The target was an IPExxxVDY family protein from a Flavobacteriales bacterium.

Target sequence: MAKTTRIRLDVEPDPEVHVIGISSHVNDYRLCWALNLSLGIALARRDRDILDIAPEGTSRHAAFDHDDPETLVRYTLVSNRGGAGLLLKDQRSADFFLVVDEQAPVAPEVLLERVRAADFVLAAYRVPFDQLRAGHKLLQ

Starting minibinder: NAREEFARDYAEAAIKEYERAKGNPKKLADAEEDLRFFEKEMVKYLPPEKREELLRRIAEVRAQ

In silico complex, binder last:
Amino acid sequence: MAKTTRIRLDVEPDPEVHVIGISSHVNDYRLCWALNLSLGIALARRDRDILDIAPEGTSRHAAFDHDDPETLVRYTLVSNRGGAGLLLKDQRSADFFLVVDEQAPVAPEVLLERVRAADFVLAAYRVPFDQLRAGHKLLQ
Amino acid sequence: NAREEFARDYAEAAIKEYERAKGNPKKLADAEEDLRFFEKEMVKYLPPEKREELLRRIAEVRAQ
């Protein structure tokens, strides 16, 4: 099927998103509560977890989405931790990733400042998508 | 409003996790902390009728 057209996909454009790695000791729902307050959004639990199939087993990773009704910009929070390990293994310092469409009217530097200001956020950093080894897993 | 909707979703998830945690002291302590966070920080954003319903269900699950 179309995903097997890798020959033309050798030069795939990066997805148009900002990715913020987040270090936090609290669970996904508490972090979502804090981010919703700090960013003025309404992340809600996705019906289906992101699945990661690995030799040690299949891991489920919680995801939360907010679609802004005015701008149609999507925010997604993804847990990096699952039962079988990390979703993005090269990003061991992140417990979560916040993925935001590039069309968001907020500058990425301001977005990062607001994430850092949220309760329970110990640290946060921006990662260019091309520096994520398996970043496509965040986009499911 | 969206804050109220999230608080309800949080409470539903926390109640389910508390039920699943019965028999596991570590998980039960975590689940209890999640319920306390709801009571301290989220319940105040709920209308009185919904607040009473969720607090009743929380009391029921703790009593089991």

All structures and binding effects described here were predicted, and none was measured.

## Variant 1: F6V/Y10E

The F6V/Y10E variant was predicted to be a far worse binder than its parent, the starting design. On binder helix 1, F6 had packed against target Y29, C32, W33 and L43, and Y10 against target Y29 and R30. No reliable pose emerged, perhaps because a small valine and a charged glutamate could not replace the aromatic rings.

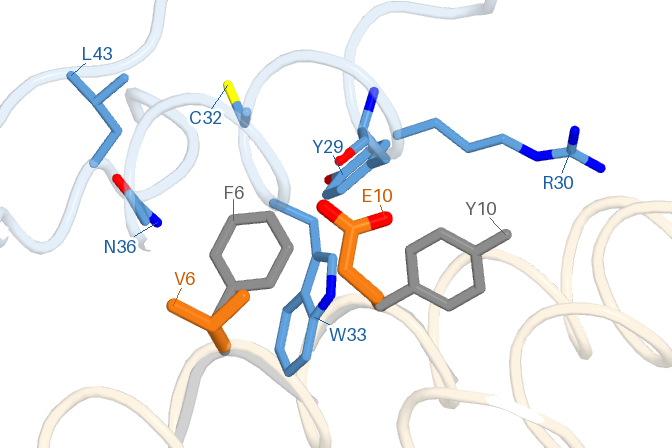
F6V/Y10E is overlaid on the parent's pose near target Y29, R30 and W33, with old side chains gray, new ones orange and target residues blue. Throughout, dashed lines are the polar contacts of just the one model drawn; a bond that most other predictions lack is treated as absent in the text.

## Variant 2: F6Y/A13V/F37D

The F6Y/A13V/F37D variant was expected to bind far less avidly than the parent, and its placement was uncertain. Binder F6 and A13 had both touched target Y29, while F37, on helix 2, had rested against target R30, W33 and F120. Aspartate plausibly suited that largely aromatic patch poorly, though its effect was not isolated.

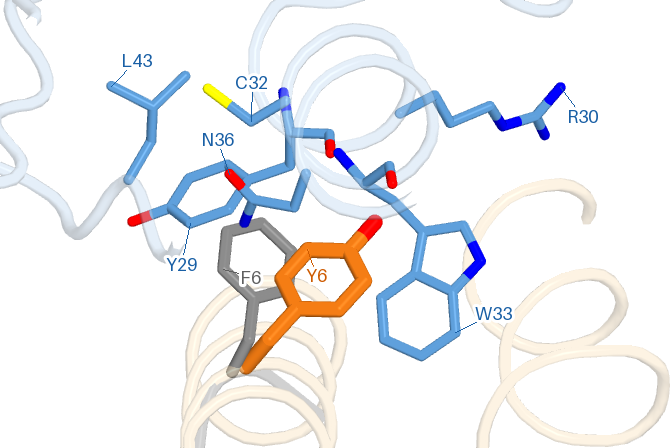
F6Y is overlaid on the parent's pose beside target Y29, C32, W33 and L43.

## Variant 3: Y10I/E33D/F37Y

Binding was modelled for Y10I/E33D/F37Y, which hurt it severely. The replaced residues had all contacted target R30, with E33, on binder helix 2, supplying a salt bridge and a backbone hydrogen bond. Disturbing the arginine's partners together may explain why no dependable pose was found.

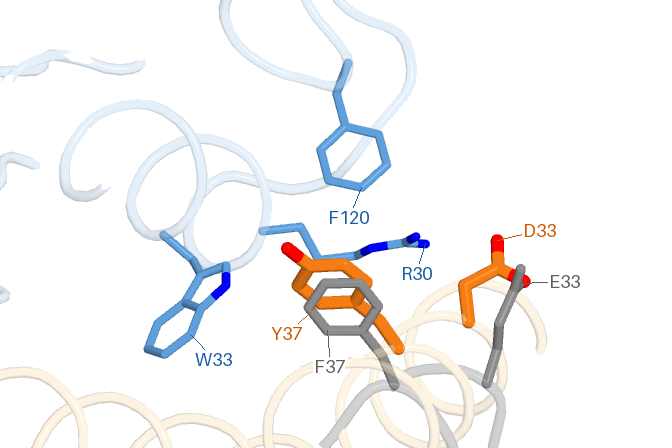
F37Y and E33D are shown with target R30, W33 and F120.

## Variant 4: A13F/A14G

The A13F/A14G variant was computed to be a better binder than the parent. On binder helix 1, phenylalanine kept the contact that A13 had made with target Y29, probably offering it more surface. Position 14 made no consistent target contact before or after. The separate contributions were unknown, and both substitutions were carried forward into the new parent.

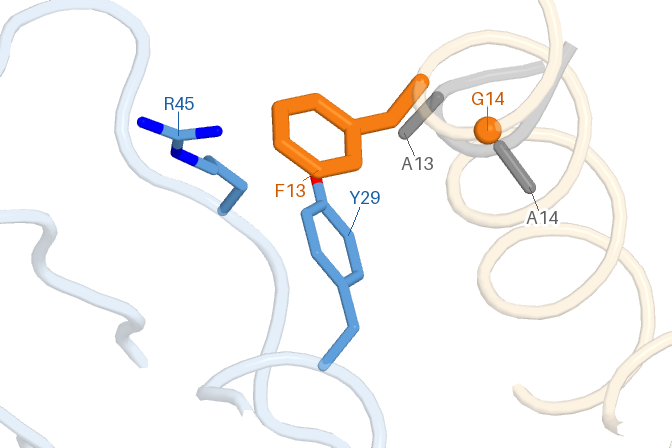
A13F/A14G is shown with target Y29 and R45.

## Variant 5: F37Y/M42L

The F37Y/M42L variant was predicted to bind far more avidly than the parent. On binder helix 2, Y37 still lay against target R30, W33 and F120, and L42 took over methionine's contact with target W33. Binder E33 lost its backbone hydrogen bond to target R30. The less flexible leucine may have helped, but the contacts did not explain so large a gain. This variant became the parent.

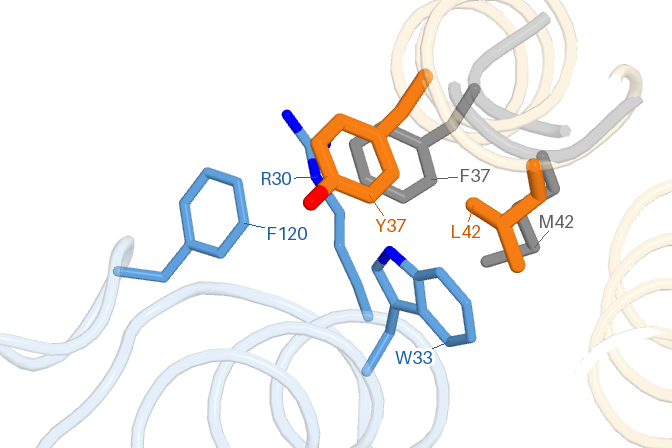
F37Y/M42L is shown with target R30, W33 and F120.

## Variant 6: Y10A/E33D/L42R

Y10A/E33D/L42R greatly hurt predicted binding and left no credible pose. Alanine removed the binder ring that had met target Y29 and R30, aspartate shortened the acid paired with R30, and arginine put a charge where leucine had touched target W33. Any of these could have been responsible.

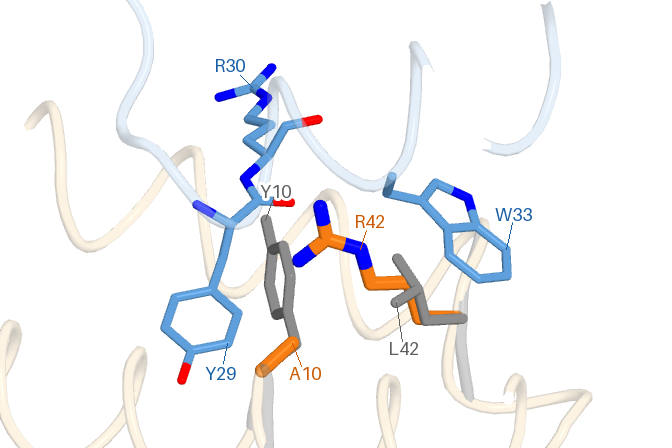
L42R and Y10A are overlaid on the parent's pose near target Y29, R30 and W33.

## Variant 7: E33W/Y45W

The E33W/Y45W variant was modelled as a much poorer binder than the parent. On binder helix 2, E33 had formed a salt bridge with target R30, and Y45 had leaned on target W33. The variant could not be placed reliably, possibly because the charge pair was gone or the bulky indoles did not fit.

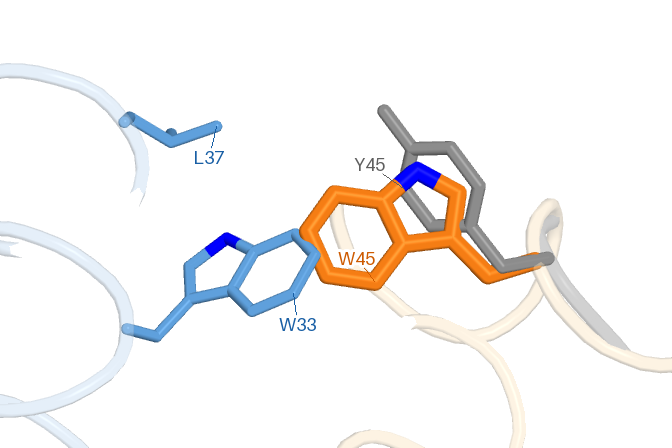
Y45W is overlaid on the parent's pose beside target W33 and L37.

## Variant 8: F6W/D9L/E33K

The F6W/D9L/E33K variant was expected to bind much less avidly than the parent, and it adopted a different pose. Binder position 6 left target Y29, C32 and W33 for I53, and position 9 grazed that isoleucine instead of Y29. Binder K33 lay against target D47. Reversing the charge that had paired with target R30 may have encouraged the move.

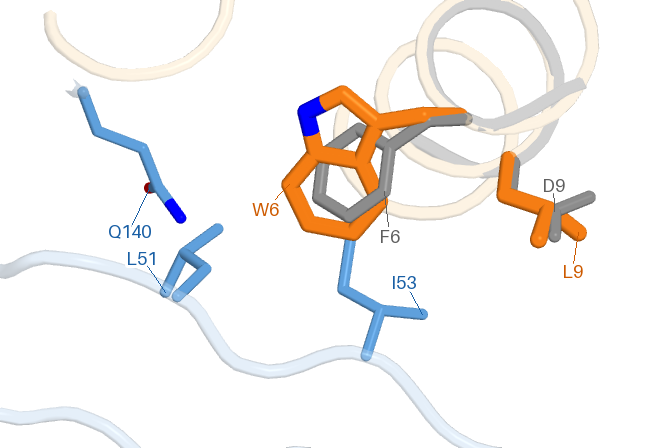
F6W and D9L are shown near target L51, I53 and Q140, with the parent overlaid on the new pose.

## Variant 9: F13A/L42I

Binding was computed for F13A/L42I, which weakened it sharply. Binder F13 had reached target N27 and Y29, whereas alanine touched only Y29. Isoleucine preserved the contact with target W33. New contacts from binder F6 to target L43 and binder A7 to target W33 did not compensate. Losing the ring was a plausible cause, although isoleucine's shape could also have mattered.

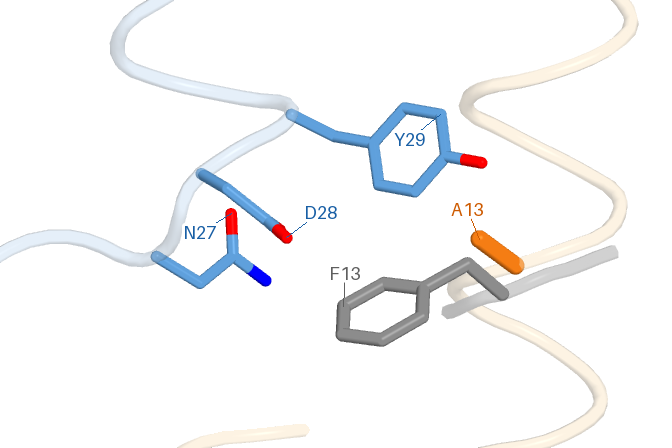
F13A is shown with target N27, D28 and Y29.

## Variant 10: Y10M/E33L

The Y10M/E33L variant was predicted to be a far weaker binder than the parent, with no trustworthy pose. It gave up both the ring against target Y29 and R30 and a salt bridge to R30. Nonpolar bulk alone apparently could not replace that combination of aromatic packing and charge.

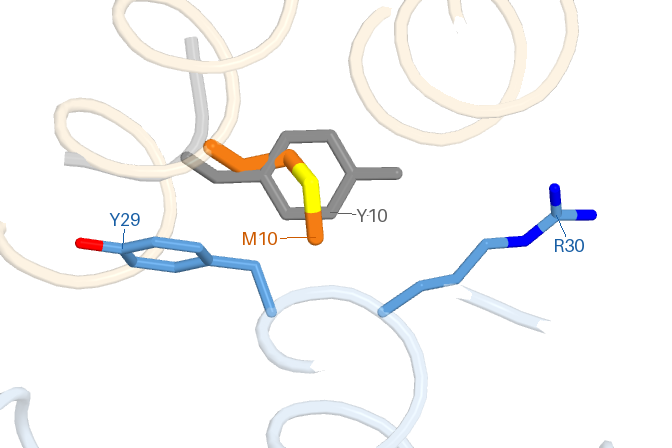
Y10M is overlaid on the parent's pose beside target Y29 and R30.

## Variant 11: R3Q/F13L

The R3Q/F13L variant was expected to bind far less tightly than the parent. On binder helix 1, R3 had lain against target W33, and F13 against target N27 and Y29. The pose became uncertain, perhaps because glutamine lacked arginine's reach and cationic attraction to an indole, and leucine lacked a flat aromatic face.

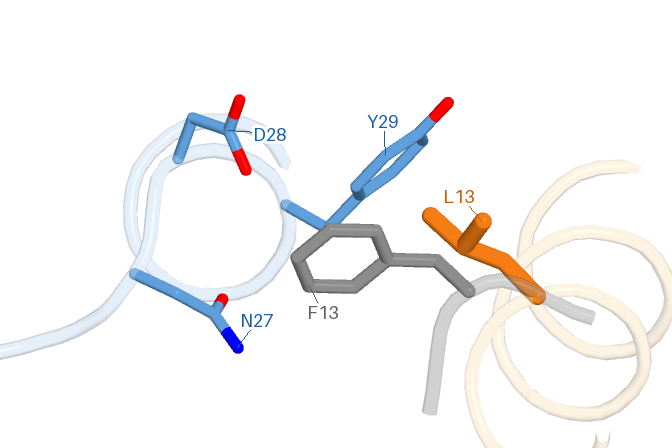
F13L is shown with target N27, D28 and Y29.

## Variant 12: D34H/Y45I

Modelled binding suffered heavily with D34H/Y45I. On binder helix 2, D34 had hydrogen-bonded to target N27 and formed a salt bridge with target R30, while Y45 had touched target W33. No convincing pose remained, which could reflect the loss of the carboxylate, the tyrosine ring or both.

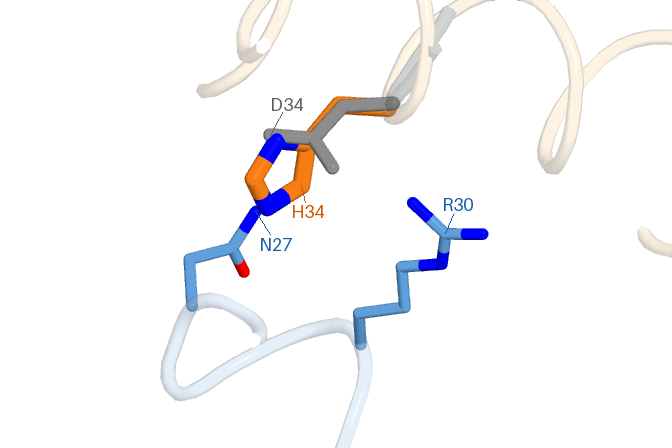
D34H is overlaid on the parent's pose beside target N27 and R30.

## Variant 13: R3W/D9Y

The R3W/D9Y variant was computed to be a far worse binder than the parent, and its position was unresolved. Binder R3 had contacted target W33, while D9 had only brushed target Y29. Although both target residues were aromatic, the added rings may have crowded them or removed useful charges from helix 1.

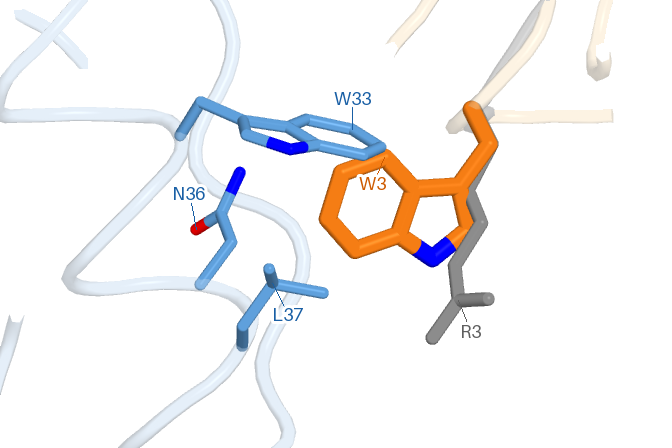
R3W is overlaid on the parent's pose near target W33, N36 and L37.

## Variant 14: D9E/F13A/E33S

The D9E/F13A/E33S variant was predicted to bind much more weakly than the parent and lacked a reliable pose. D9E merely lengthened an acid at the fringe of target Y29. Likelier causes were the loss of binder F13 against target N27 and Y29 and the loss of binder E33's salt bridge to target R30.

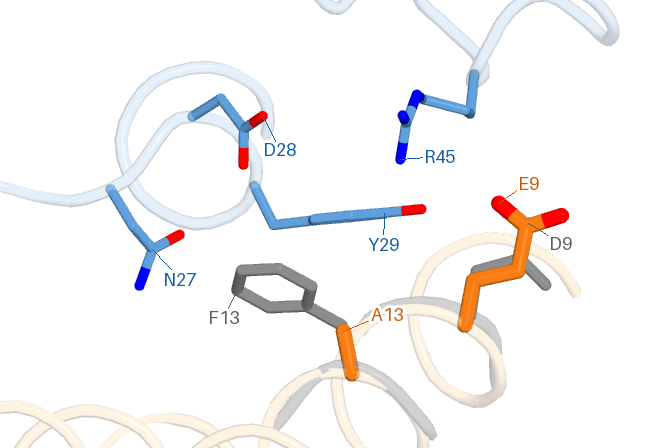
F13A and D9E are overlaid on the parent's pose near target N27, D28, Y29 and R45.

## Variant 15: Y37F/L42V/L54I

Binding was modelled for Y37F/L42V/L54I, which helped it. The restored binder F37 kept the contacts with target R30, W33 and F120, so these did not require a hydroxyl. The smaller V42 still reached target W33, and position 54, on helix 3, had no lasting target contact in either form. Binder F6 regained contact with target L43, hinting at subtle repacking, but no single substitution could be credited. This variant became the parent.

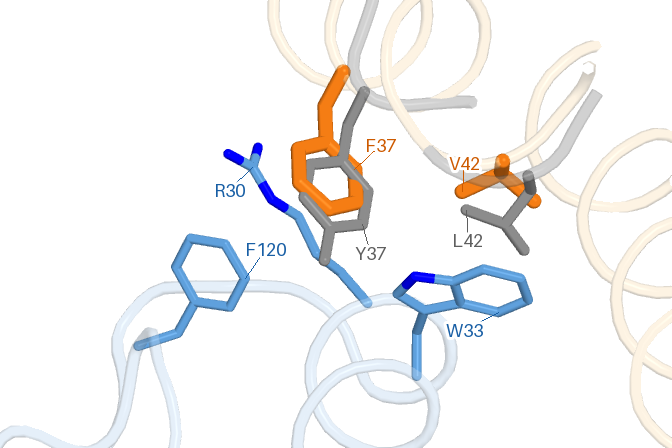
Y37F and L42V are shown with target R30, W33 and F120.

## Variant 16: D34L/V42Y

The D34L/V42Y variant was predicted to be a much worse binder than the parent, and it sat differently on the target. Binder position 34 traded its hydrogen bond to target N27 for packing against W33. Binder position 42 left that tryptophan for target L43 and A44, hydrogen-bonding to the L43 backbone. A lost polar anchor or an oversized tyrosine may have displaced the helix.

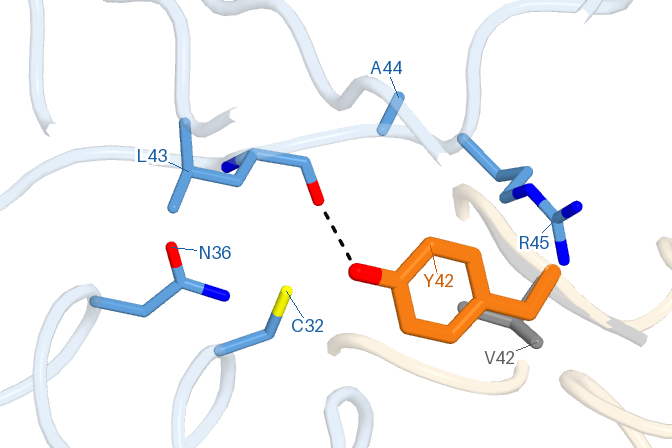
V42Y is shown near target C32, N36, L43 and A44, with the parent overlaid on the new pose.

## Variant 17: F6L/D9I

The F6L/D9I variant was expected to bind far less avidly than the parent and could not be positioned with confidence. Binder F6 had nestled among target Y29, C32, W33, L43 and F64, a hydrophobic patch that leucine probably filled less well. D9I also removed a charge from a position that had only skimmed target Y29.

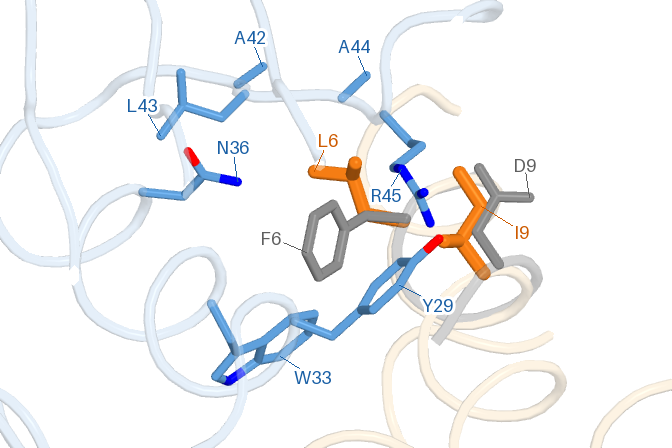
F6L/D9I is overlaid on the parent's pose near target Y29, W33 and L43.

## Variant 18: R3M/Y10Q

R3M/Y10Q badly hurt computed binding and left the pose undetermined. Methionine removed the positive charge beside target W33, and glutamine removed the ring against target Y29 and R30. Each may have broken a favorable pairing of arginine with an aromatic side chain.

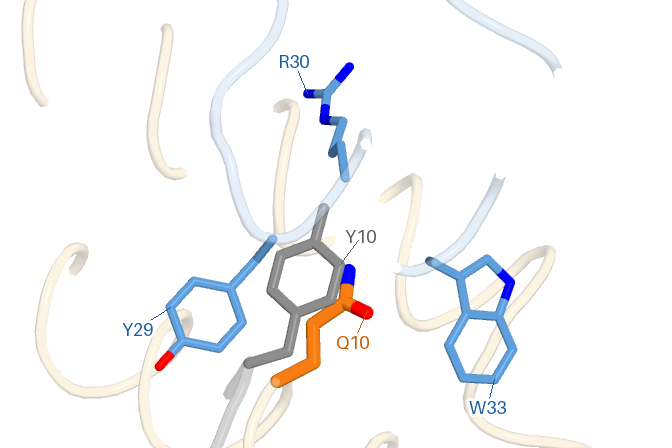
Y10Q is shown with target Y29, R30 and W33.

## What the predictions favored

The best design was variant 15, which differed from the start by A13F/A14G/M42V/L54I. It was predicted to bind far better than the starting design, through a confidently modelled interface.

Final sequence: NAREEFARDYAEFGIKEYERAKGNPKKLADAEEDLRFFEKEVVKYLPPEKREEILRRIAEVRAQ

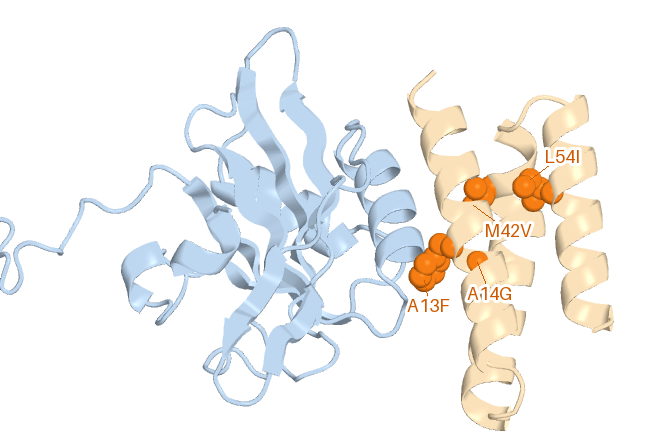
The final complex is shown with the target pale blue, the binder pale orange and the side chains that differ from the start as orange spheres.

The predictions favored a binder that surrounded target Y29, R30 and W33 with aromatic rings. Helix 1 supplied F6 for the hydrophobic patch around target C32, Y10 for target Y29 and R30, and F13 for target N27 and Y29. On helix 2, either phenylalanine or tyrosine at 37 covered target R30, W33 and F120. Binder R3, Y45 and a compact aliphatic residue at 42, leucine or valine in the improved designs, completed the packing around target W33. The favored polar anchors were acidic, with binder E33 paired with target R30 and binder D34 hydrogen-bonded to target N27.

The predictions argued against removing these rings, replacing R3 or the anchoring acids, enlarging F6, or putting arginine or tyrosine at 42. Every variant altered at binder D9 also fared poorly, despite that residue's marginal contact. Because substitutions always came in combination, each of these preferences remained an inference.